A nanobody against Lactobacillus 3-dehydroquinate dehydratase

The target was 3-dehydroquinate dehydratase from Lactobacillus, possibly a single domain of the protein. The site was a mostly helical surface, with a hydrophobic patch bordered by charged and polar side chains. Every structure and outcome described here was a computed prediction, and none was measured at the bench.

Target sequence: MNCEVRKITFDDGQVRDAFVNKQKSAAEILDYTAKLANSKHMMEWRLDCFENATQMNHVIELANEINENFPDLYLMITFRSQKNGGHTELDSEDAYLNLVKILIEFQLSDAVDIELNHTSDRVEDLIACAHRQNMHVSQSEF

Starting nanobody: DVQLQASGGGSVQAGGSLRLSCVASQNITDDNLMGWYRQVPGSQRERVALIYNVFTRYAGSVEGRFTISRDNAKNSIYLQMNNLKPEDSAVYYCRADLDGEYWGQGTQVTVSS

Modelled complex:
Amino acid sequence: MNCEVRKITFDDGQVRDAFVNKQKSAAEILDYTAKLANSKHMMEWRLDCFENATQMNHVIELANEINENFPDLYLMITFRSQKNGGHTELDSEDAYLNLVKILIEFQLSDAVDIELNHTSDRVEDLIACAHRQNMHVSQSEF
Amino acid sequence: DVQLQASGGGSVQAGGSLRLSCVASQNITDDNLMGWYRQVPGSQRERVALIYNVFTRYAGSVEGRFTISRDNAKNSIYLQMNNLKPEDSAVYYCRADLDGEYWGQGTQVTVSS
Repeated sequence: MNCEVRKITFDDGQVRDAFVNKQKSAAEILDYTAKLANSKHMMEWRLDCFENATQMNHVIELANEINENFPDLYLMITFRSQKNGGHTELDSEDAYLNLVKILIEFQLSDAVDIELNHTSDRVEDLIACAHRQNMHVSQSEF
Repeated sequence: DVQLQASGGGSVQAGGSLRLSCVASQNITDDNLMGWYRQVPGSQRERVALIYNVFTRYAGSVEGRFTISRDNAKNSIYLQMNNLKPEDSAVYYCRADLDGEYWGQGTQVTVSS
């Protein structure tokens, strides 16, 4: 399997290698995930590459499908904003922060990426929320 | 500025039902994350139910017994609590993410065996 791997450092100091899923369609995302299903590997889902990334109902449905079909997969969700090199533009900083908040509150993943170059008190609140729910956090600087 | 008014708590025998209501002082939409939390003295506030758009999420201990719903026309969310157990006794708080995060003042639920 010829896959992109990224080293993830969480804010508690743990380091893990993740297979990066940048697929476009739900079917392609699931097919990529299925190829990892029998391993203890971590997958980073680059949500900004998903063709329906701005449609939160589709995002939640797909995340639920990943978690239901692959319960042993360690899943990290990353939405990389366009200003930081991502593939989907959101309408505002509030849209980014609210998207990440829903990912955390609905516990859609085991880990989440949080970009630090946003309103600092909003970022700090997201990090605290993720920690209270035992989610690991990758804090990304730019 | 924004207020959430929670009501509907009370005392009930085990196996009974209660319906909690939470009214927001401003309009709510399907794109507002809202929910119910509960707290017993000496413990952290725990998430009971969330609603966003058509999606709901429940704590495992209440799934199948509690139902969250939203009525945007009345600026309200509800928690229907069925088959209540003594361990459900707590102060229940509603939460809404509107133009900020807001919490209700709480309503006491007491379930006796």

Residues were numbered sequentially along each chain, without an antibody numbering scheme. In the starting model, the binder's L33, L50, Y52, F55 and R57 gathered around target F106. Binder R47 and R95 formed salt bridges with target E105, and binder D97 with target K101. Each design was made from the working design, meaning the best so far, and compared with it. All swaps were in the binder.

1. L50D, R57G and D97E made the modelled interaction much weaker. In CDR2, L50 had packed against target E105 and F106, and R57 had hydrogen-bonded to target Q107 and the F106 backbone. CDR3's D97 had paired with target K101. The variant could not be placed reliably. An acid beside E105 and the loss of the arginine side chain were both plausible costs, but they could not be separated.

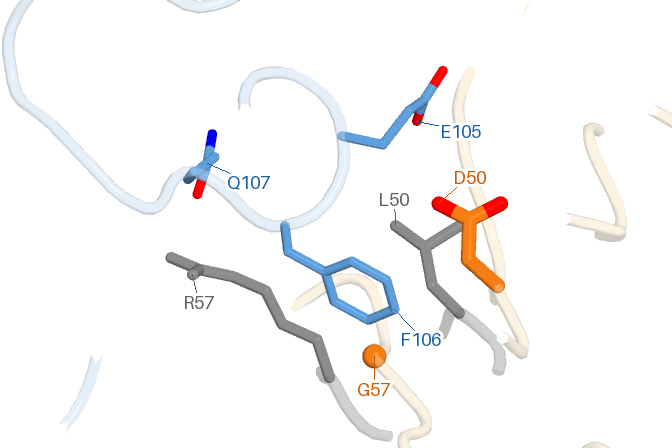
Binder swaps R57G and L50D beside target E105, F106 and Q107, with old side chains gray, new ones orange and target residues blue. Dashes in these pictures mark polar contacts in a single prediction; some don't hold up in repeat predictions, and the text doesn't count them.

2. The calculation disfavored L33F, R57G and D97M. CDR1's L33 had rested against target E105 and F106, where a phenylalanine would need more room. Glycine could not supply R57's side-chain hydrogen bonds, nor methionine D97's salt bridge to target K101. With no dependable pose, the cause stayed uncertain.

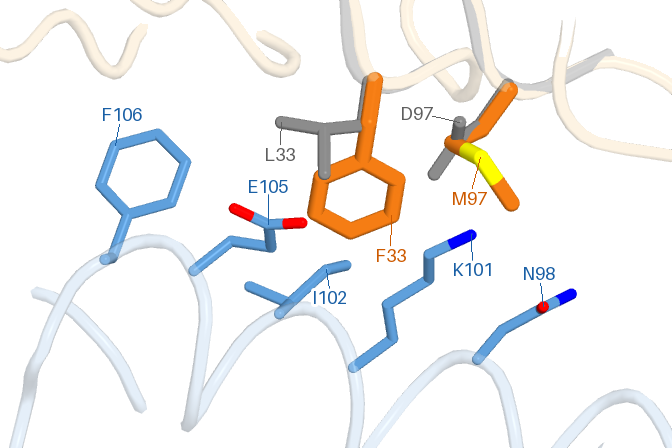
Binder L33F and D97M, laid onto the earlier design's pose, with target N98, K101, I102, E105 and F106.

3. D99S alone was predicted to be harmless, leaving things about level. Neither aspartate nor serine at this CDR3 position touched the target consistently, which probably explained why the charge mattered so little. The starting sequence remained the working design.

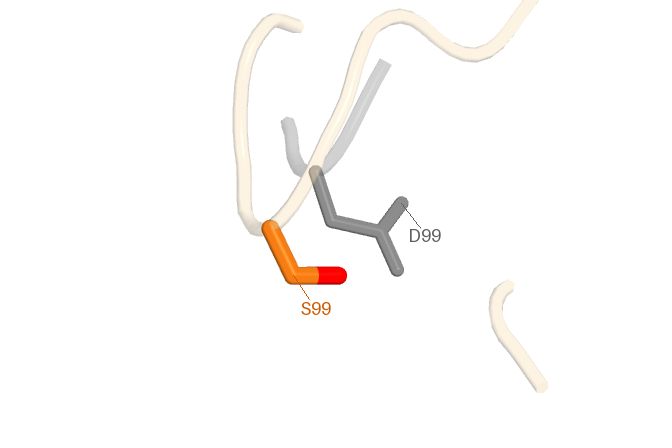
Binder D99S, with no target residue close enough to be drawn.

4. With Y52K, F55R and D97Q, the nanobody was predicted to bind far more weakly. Y52 had lain against target M56, I60, I102 and F106, and F55 against target N57, I60, E61 and F106. No trustworthy pose emerged. Replacing both CDR2 rings with positive charges probably suited this largely greasy surface poorly, although the salt bridge to target K101 was given up as well.

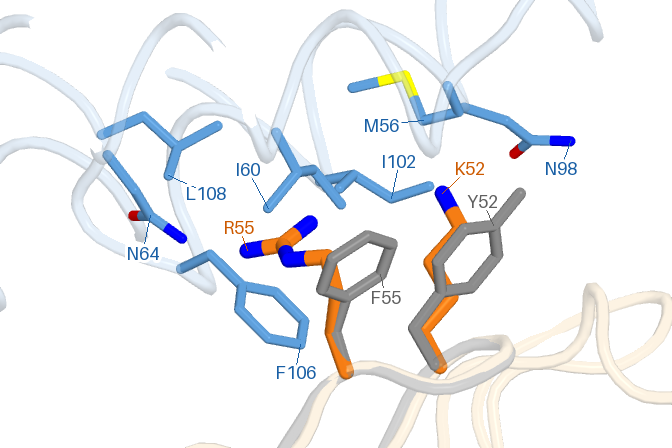
Binder F55R and Y52K, laid onto the earlier design's pose, with target M56, I60, N64, N98, I102, F106 and L108.

5. L33I, L50T and D97G were strongly disfavored by the calculation. Both leucines had packed against target E105 and F106. Isoleucine kept the hydrophobic character, but threonine was shorter and more polar, and glycine left nothing to pair with target K101. The binder's position was too uncertain to blame any one swap.

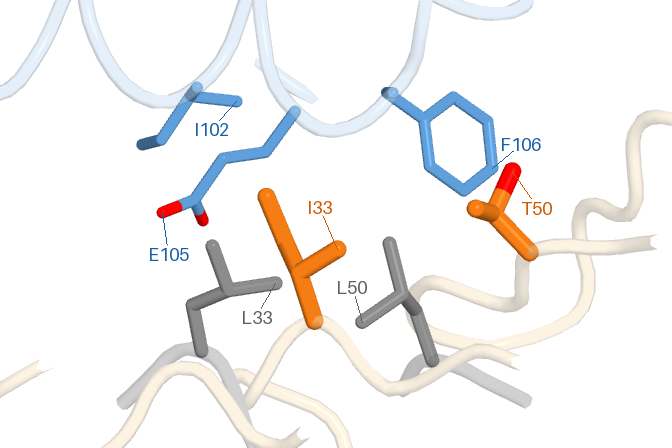
Binder L33I and L50T with target I102, E105 and F106.

6. The modelled interaction got stronger with I51V, R57K and D99S. In CDR2, position 51 only grazed target F106 before and after, while position 99 stayed clear of the target. K57 kept the arginine's packing against target F106 and Q107 but lost its hydrogen bonds, so the contacts did not explain the gain. D99S had been neutral alone, which pointed tentatively to the CDR2 swaps. All three entered the working design.

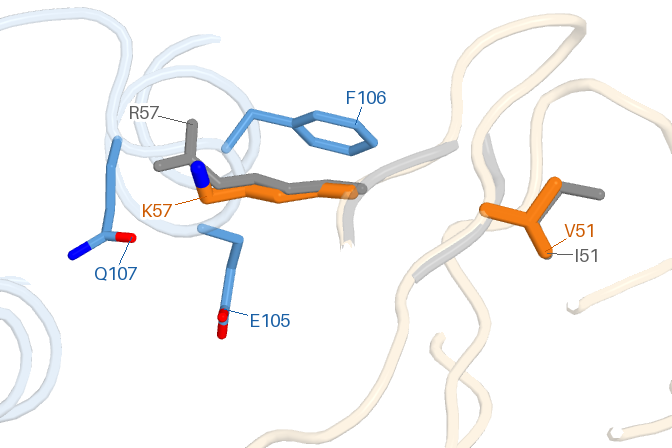
Binder R57K and I51V with target E105, F106 and Q107.

7. L33I, Y52K and D97E were predicted to be very harmful. The pose shifted, and position 33 moved from target I102 and E105 to E105 and F106. K52 gave up the tyrosine's contacts with target M56 and I60, forming a salt bridge with target E105 but lying near the like charge of K101. E97 paired with target R132 instead of K101. Binder L50 also lost touch with target E105, and binder F55 with target E61. The new salt bridges apparently could not make up for the disturbed packing.

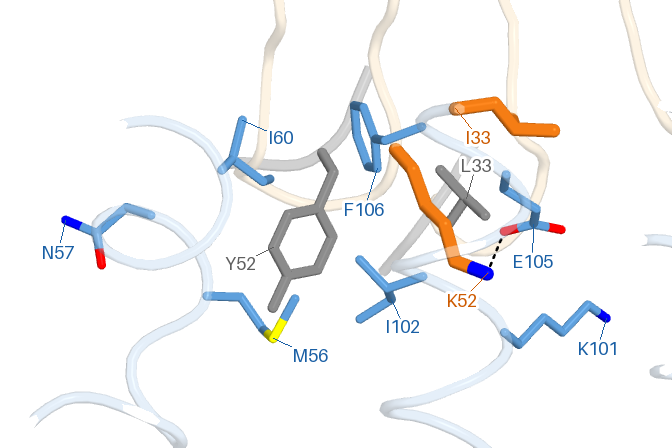
Binder Y52K and L33I with target M56, N57, I60, K101, I102, E105 and F106.

8. L33I, M34L and V54K gave a design predicted to bind more tightly. I33 kept the leucine's contact with target I102 but not with E105, and its CDR1 neighbor at 34 made no lasting contact either way. In CDR2, V54 had not engaged the target, whereas K54 reached target E61 to form a salt bridge. That pairing was the likeliest source of the gain, though it was never tested alone. All three swaps were carried forward, so I33 was acceptable in this company.

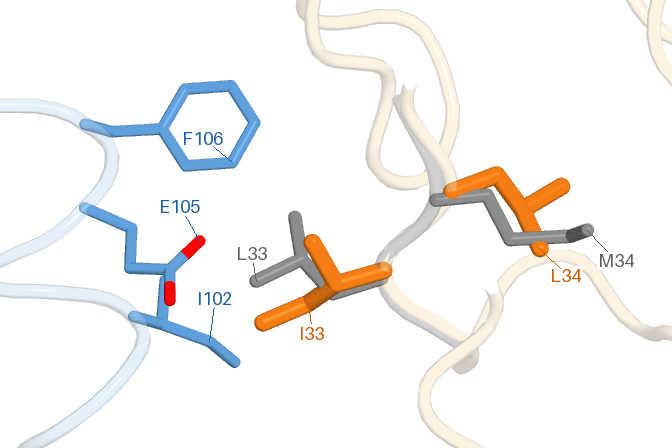
Binder L33I and M34L with target I102, E105 and F106.

9. D31F, N53D and L98I weakened the modelled interaction. Binder positions 31, in CDR1, and 98, in CDR3, had no persistent target contact before or after. CDR2's N53 had hydrogen-bonded to target N57, which D53 merely brushed. Aspartate lacks asparagine's side-chain hydrogen-bond donor, a possible reason, although the other swaps could have acted indirectly.

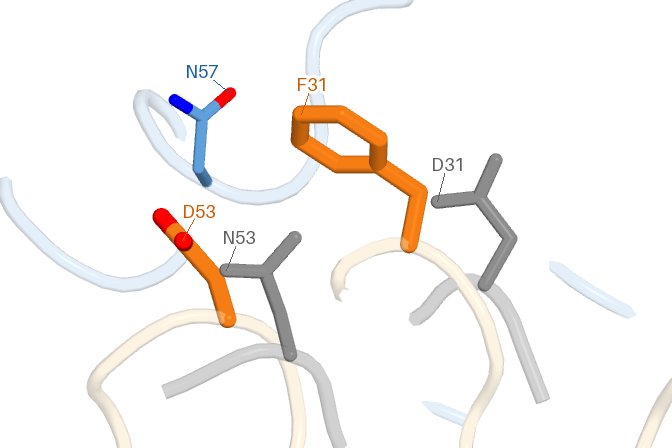
Binder N53D and D31F with target N57.

10. The calculation heavily disfavored L50R, K54H and D97E. Arginine put a long, charged side chain where leucine had packed against target E105 and F106. Histidine, usually neutral, was a poor substitute for lysine opposite target E61, and glutamate lengthened the acid paired with target K101. These were only possible explanations, since the complex had no well-defined arrangement.

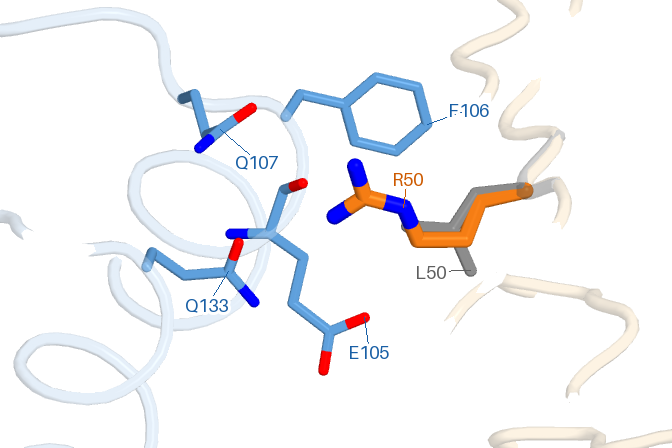
Binder L50R, laid onto the earlier design's pose, with target E105, F106, Q107 and Q133.

11. Y52P by itself was predicted to weaken binding sharply. The tyrosine had spanned target M56, I60, I102 and F106, and without it no convincing pose was found. Proline could not cover the same surface and might also have distorted CDR2.

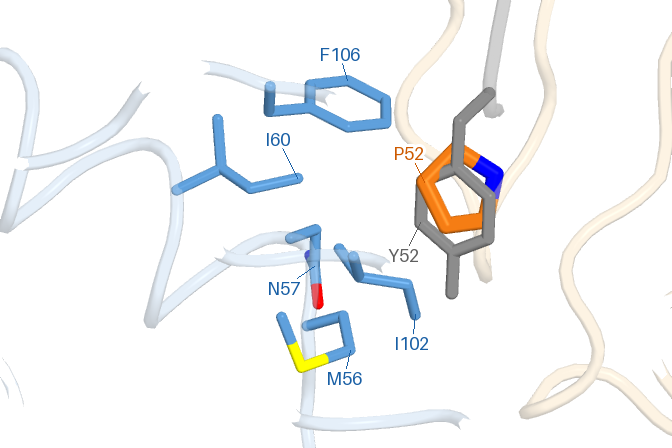
Binder Y52P with target M56, N57, I60, I102 and F106.

12. L50K, Y52I and D97E left the modelled interaction far weaker, with the binder's placement unresolved. Lysine brought a charge to the leucine's place against target E105 and F106. Isoleucine was hydrophobic but lacked the tyrosine's broad ring for the patch around target I60 and I102. E97 again lengthened the partner of target K101, but it had only appeared alongside other interface swaps, so its own effect was unknown.

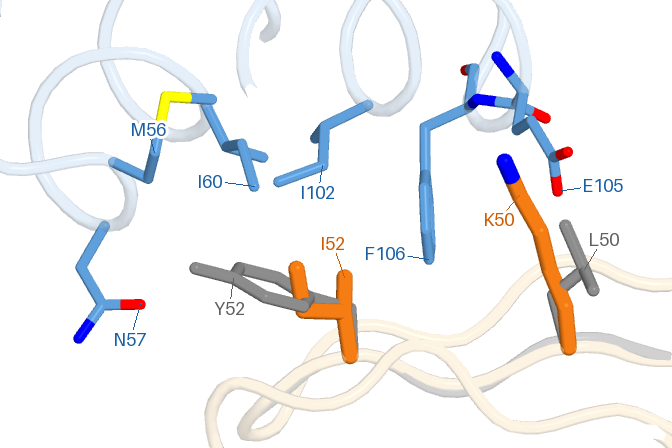
Binder Y52I and L50K, laid onto the earlier design's pose, with target M56, N57, I60, I102, E105 and F106.

13. The single swap L98R was predicted to be helpful. The leucine had made no regular target contact, and the arginine only skimmed target N98, K101 and R122. Around it, however, binder S99 gained a hydrogen bond to target D94, binder D97 packed against target K101, and framework R47 regained its salt bridge with target E105. Binder R95 also no longer sat near the like charge of target K101. The benefit therefore seemed indirect, perhaps a better seating of CDR3. R98 joined the working design.

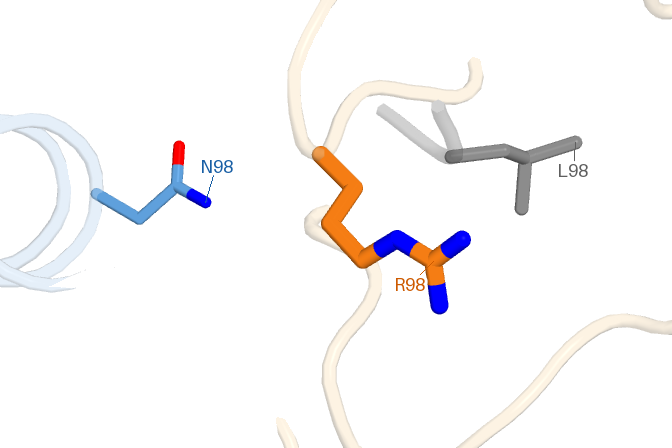
Binder L98R with target N98.

14. L50F, Y52V and F55Y were together predicted to bind much more weakly. They enlarged the side chain against target E105 and F106, shrank the one covering target M56, I60, I102 and F106, and added a hydroxyl to the ring beside target N57, I60 and E61. No reliable pose remained, suggesting that shape mattered here as well as hydrophobicity.

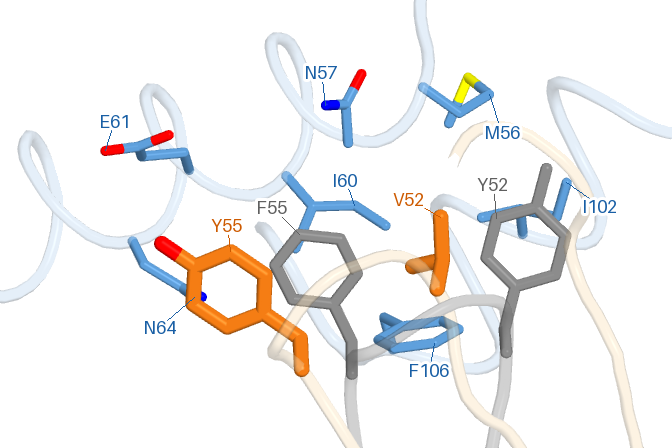
Binder F55Y and Y52V with target M56, N57, I60, E61, N64, I102 and F106.

15. On its own, Y52D was strongly disfavored. A short acid replaced the ring lying against target M56, I60, I102 and F106, and the prediction failed to settle on a pose. Together with the proline result, this suggested that the interface depended on the tyrosine's broad packing surface.

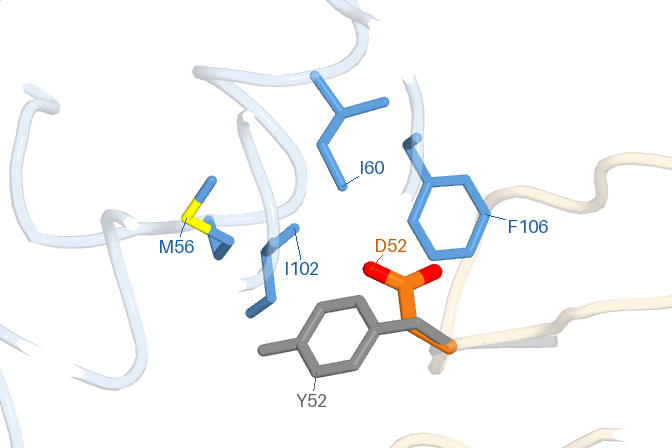
Binder Y52D, laid onto the earlier design's pose, with target M56, I60, I102 and F106.

16. L50M alone made the modelled interaction much weaker. Methionine still packed against target E105 and F106, as leucine had, and binder F55 even gained contact with F106, so the contacts did not account for the drop. Leucine's compact, branched shape may simply have fitted best, consistent with the poor showing of every design that replaced it.

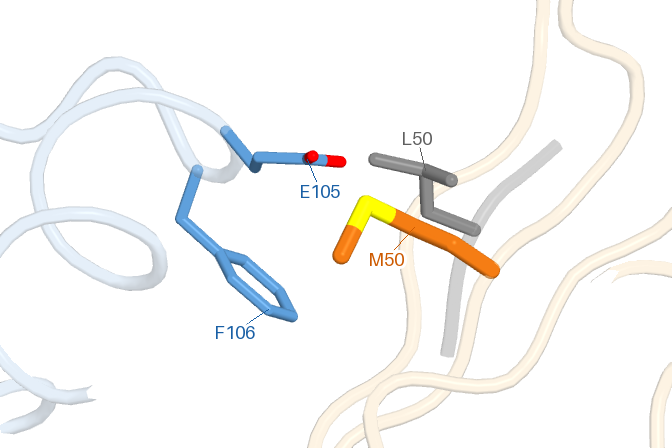
Binder L50M with target E105 and F106.

17. K57R, R95L and D97S were predicted to do considerable harm. R57 regained its hydrogen bond to the target F106 backbone and kept one to Q107 that the lysine had by then formed. In CDR3, L95 lost the arginine's salt bridge with target E105, and S97 scarcely touched target K101. Binder Y37 picked up a hydrogen bond to target E105, and binder E101 paired with target K101, but binder I33 lost target K101 and binder R47 lost target Q133. Removing the original CDR3 salt bridges was the likeliest cause, though not an isolated one.

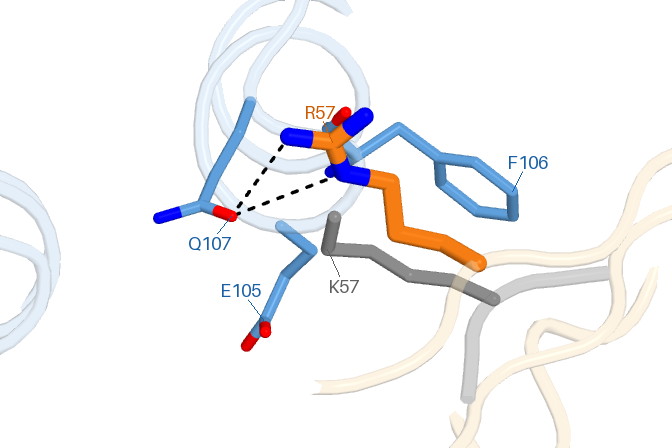
Binder K57R with target E105, F106 and Q107.

The best overall was design 13, carrying L33I, M34L, I51V, V54K, R57K, L98R and D99S. It had a confidently modelled interface and was predicted to bind far more tightly than the starting nanobody.

Final nanobody: DVQLQASGGGSVQAGGSLRLSCVASQNITDDNILGWYRQVPGSQRERVALVYNKFTKYAGSVEGRFTISRDNAKNSIYLQMNNLKPEDSAVYYCRADRSGEYWGQGTQVTVSS

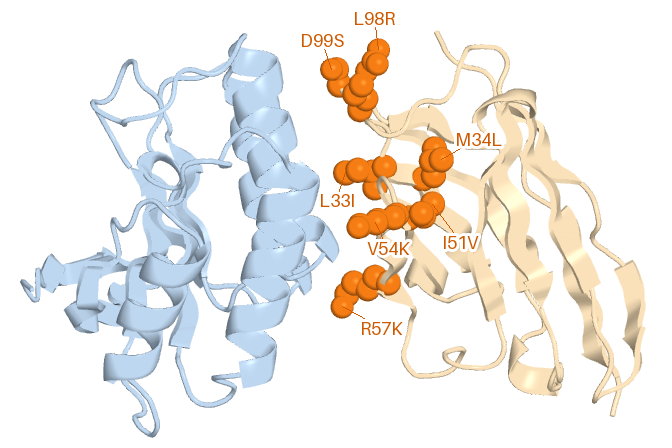
The whole final complex, with the target pale blue, the binder pale orange and side chains that differ from the start shown as orange spheres.

Against this target, the predictions favored a closely fitted hydrophobic center. The clearest requirements were binder Y52 over target M56, I60, I102 and F106, and binder L50 against target E105 and F106. Binder F55 beside target I60, I33 against target I102, and K57 against target F106 and Q107 completed the packing, although none was tested alone.

Around that center, the favored design matched the target's charges: binder R47 and R95 to target E105, binder D97 to target K101, and binder K54 to target E61. Arginine at binder 98 was preferred to leucine despite little direct contact, and binder S99 offered a hydrogen bond to target D94. The predictions argued against replacing the ring at 52, against even a mild change at 50 and, less directly, against stripping the charges from 95 and 97. They favored keeping the center intact and making changes at its rim.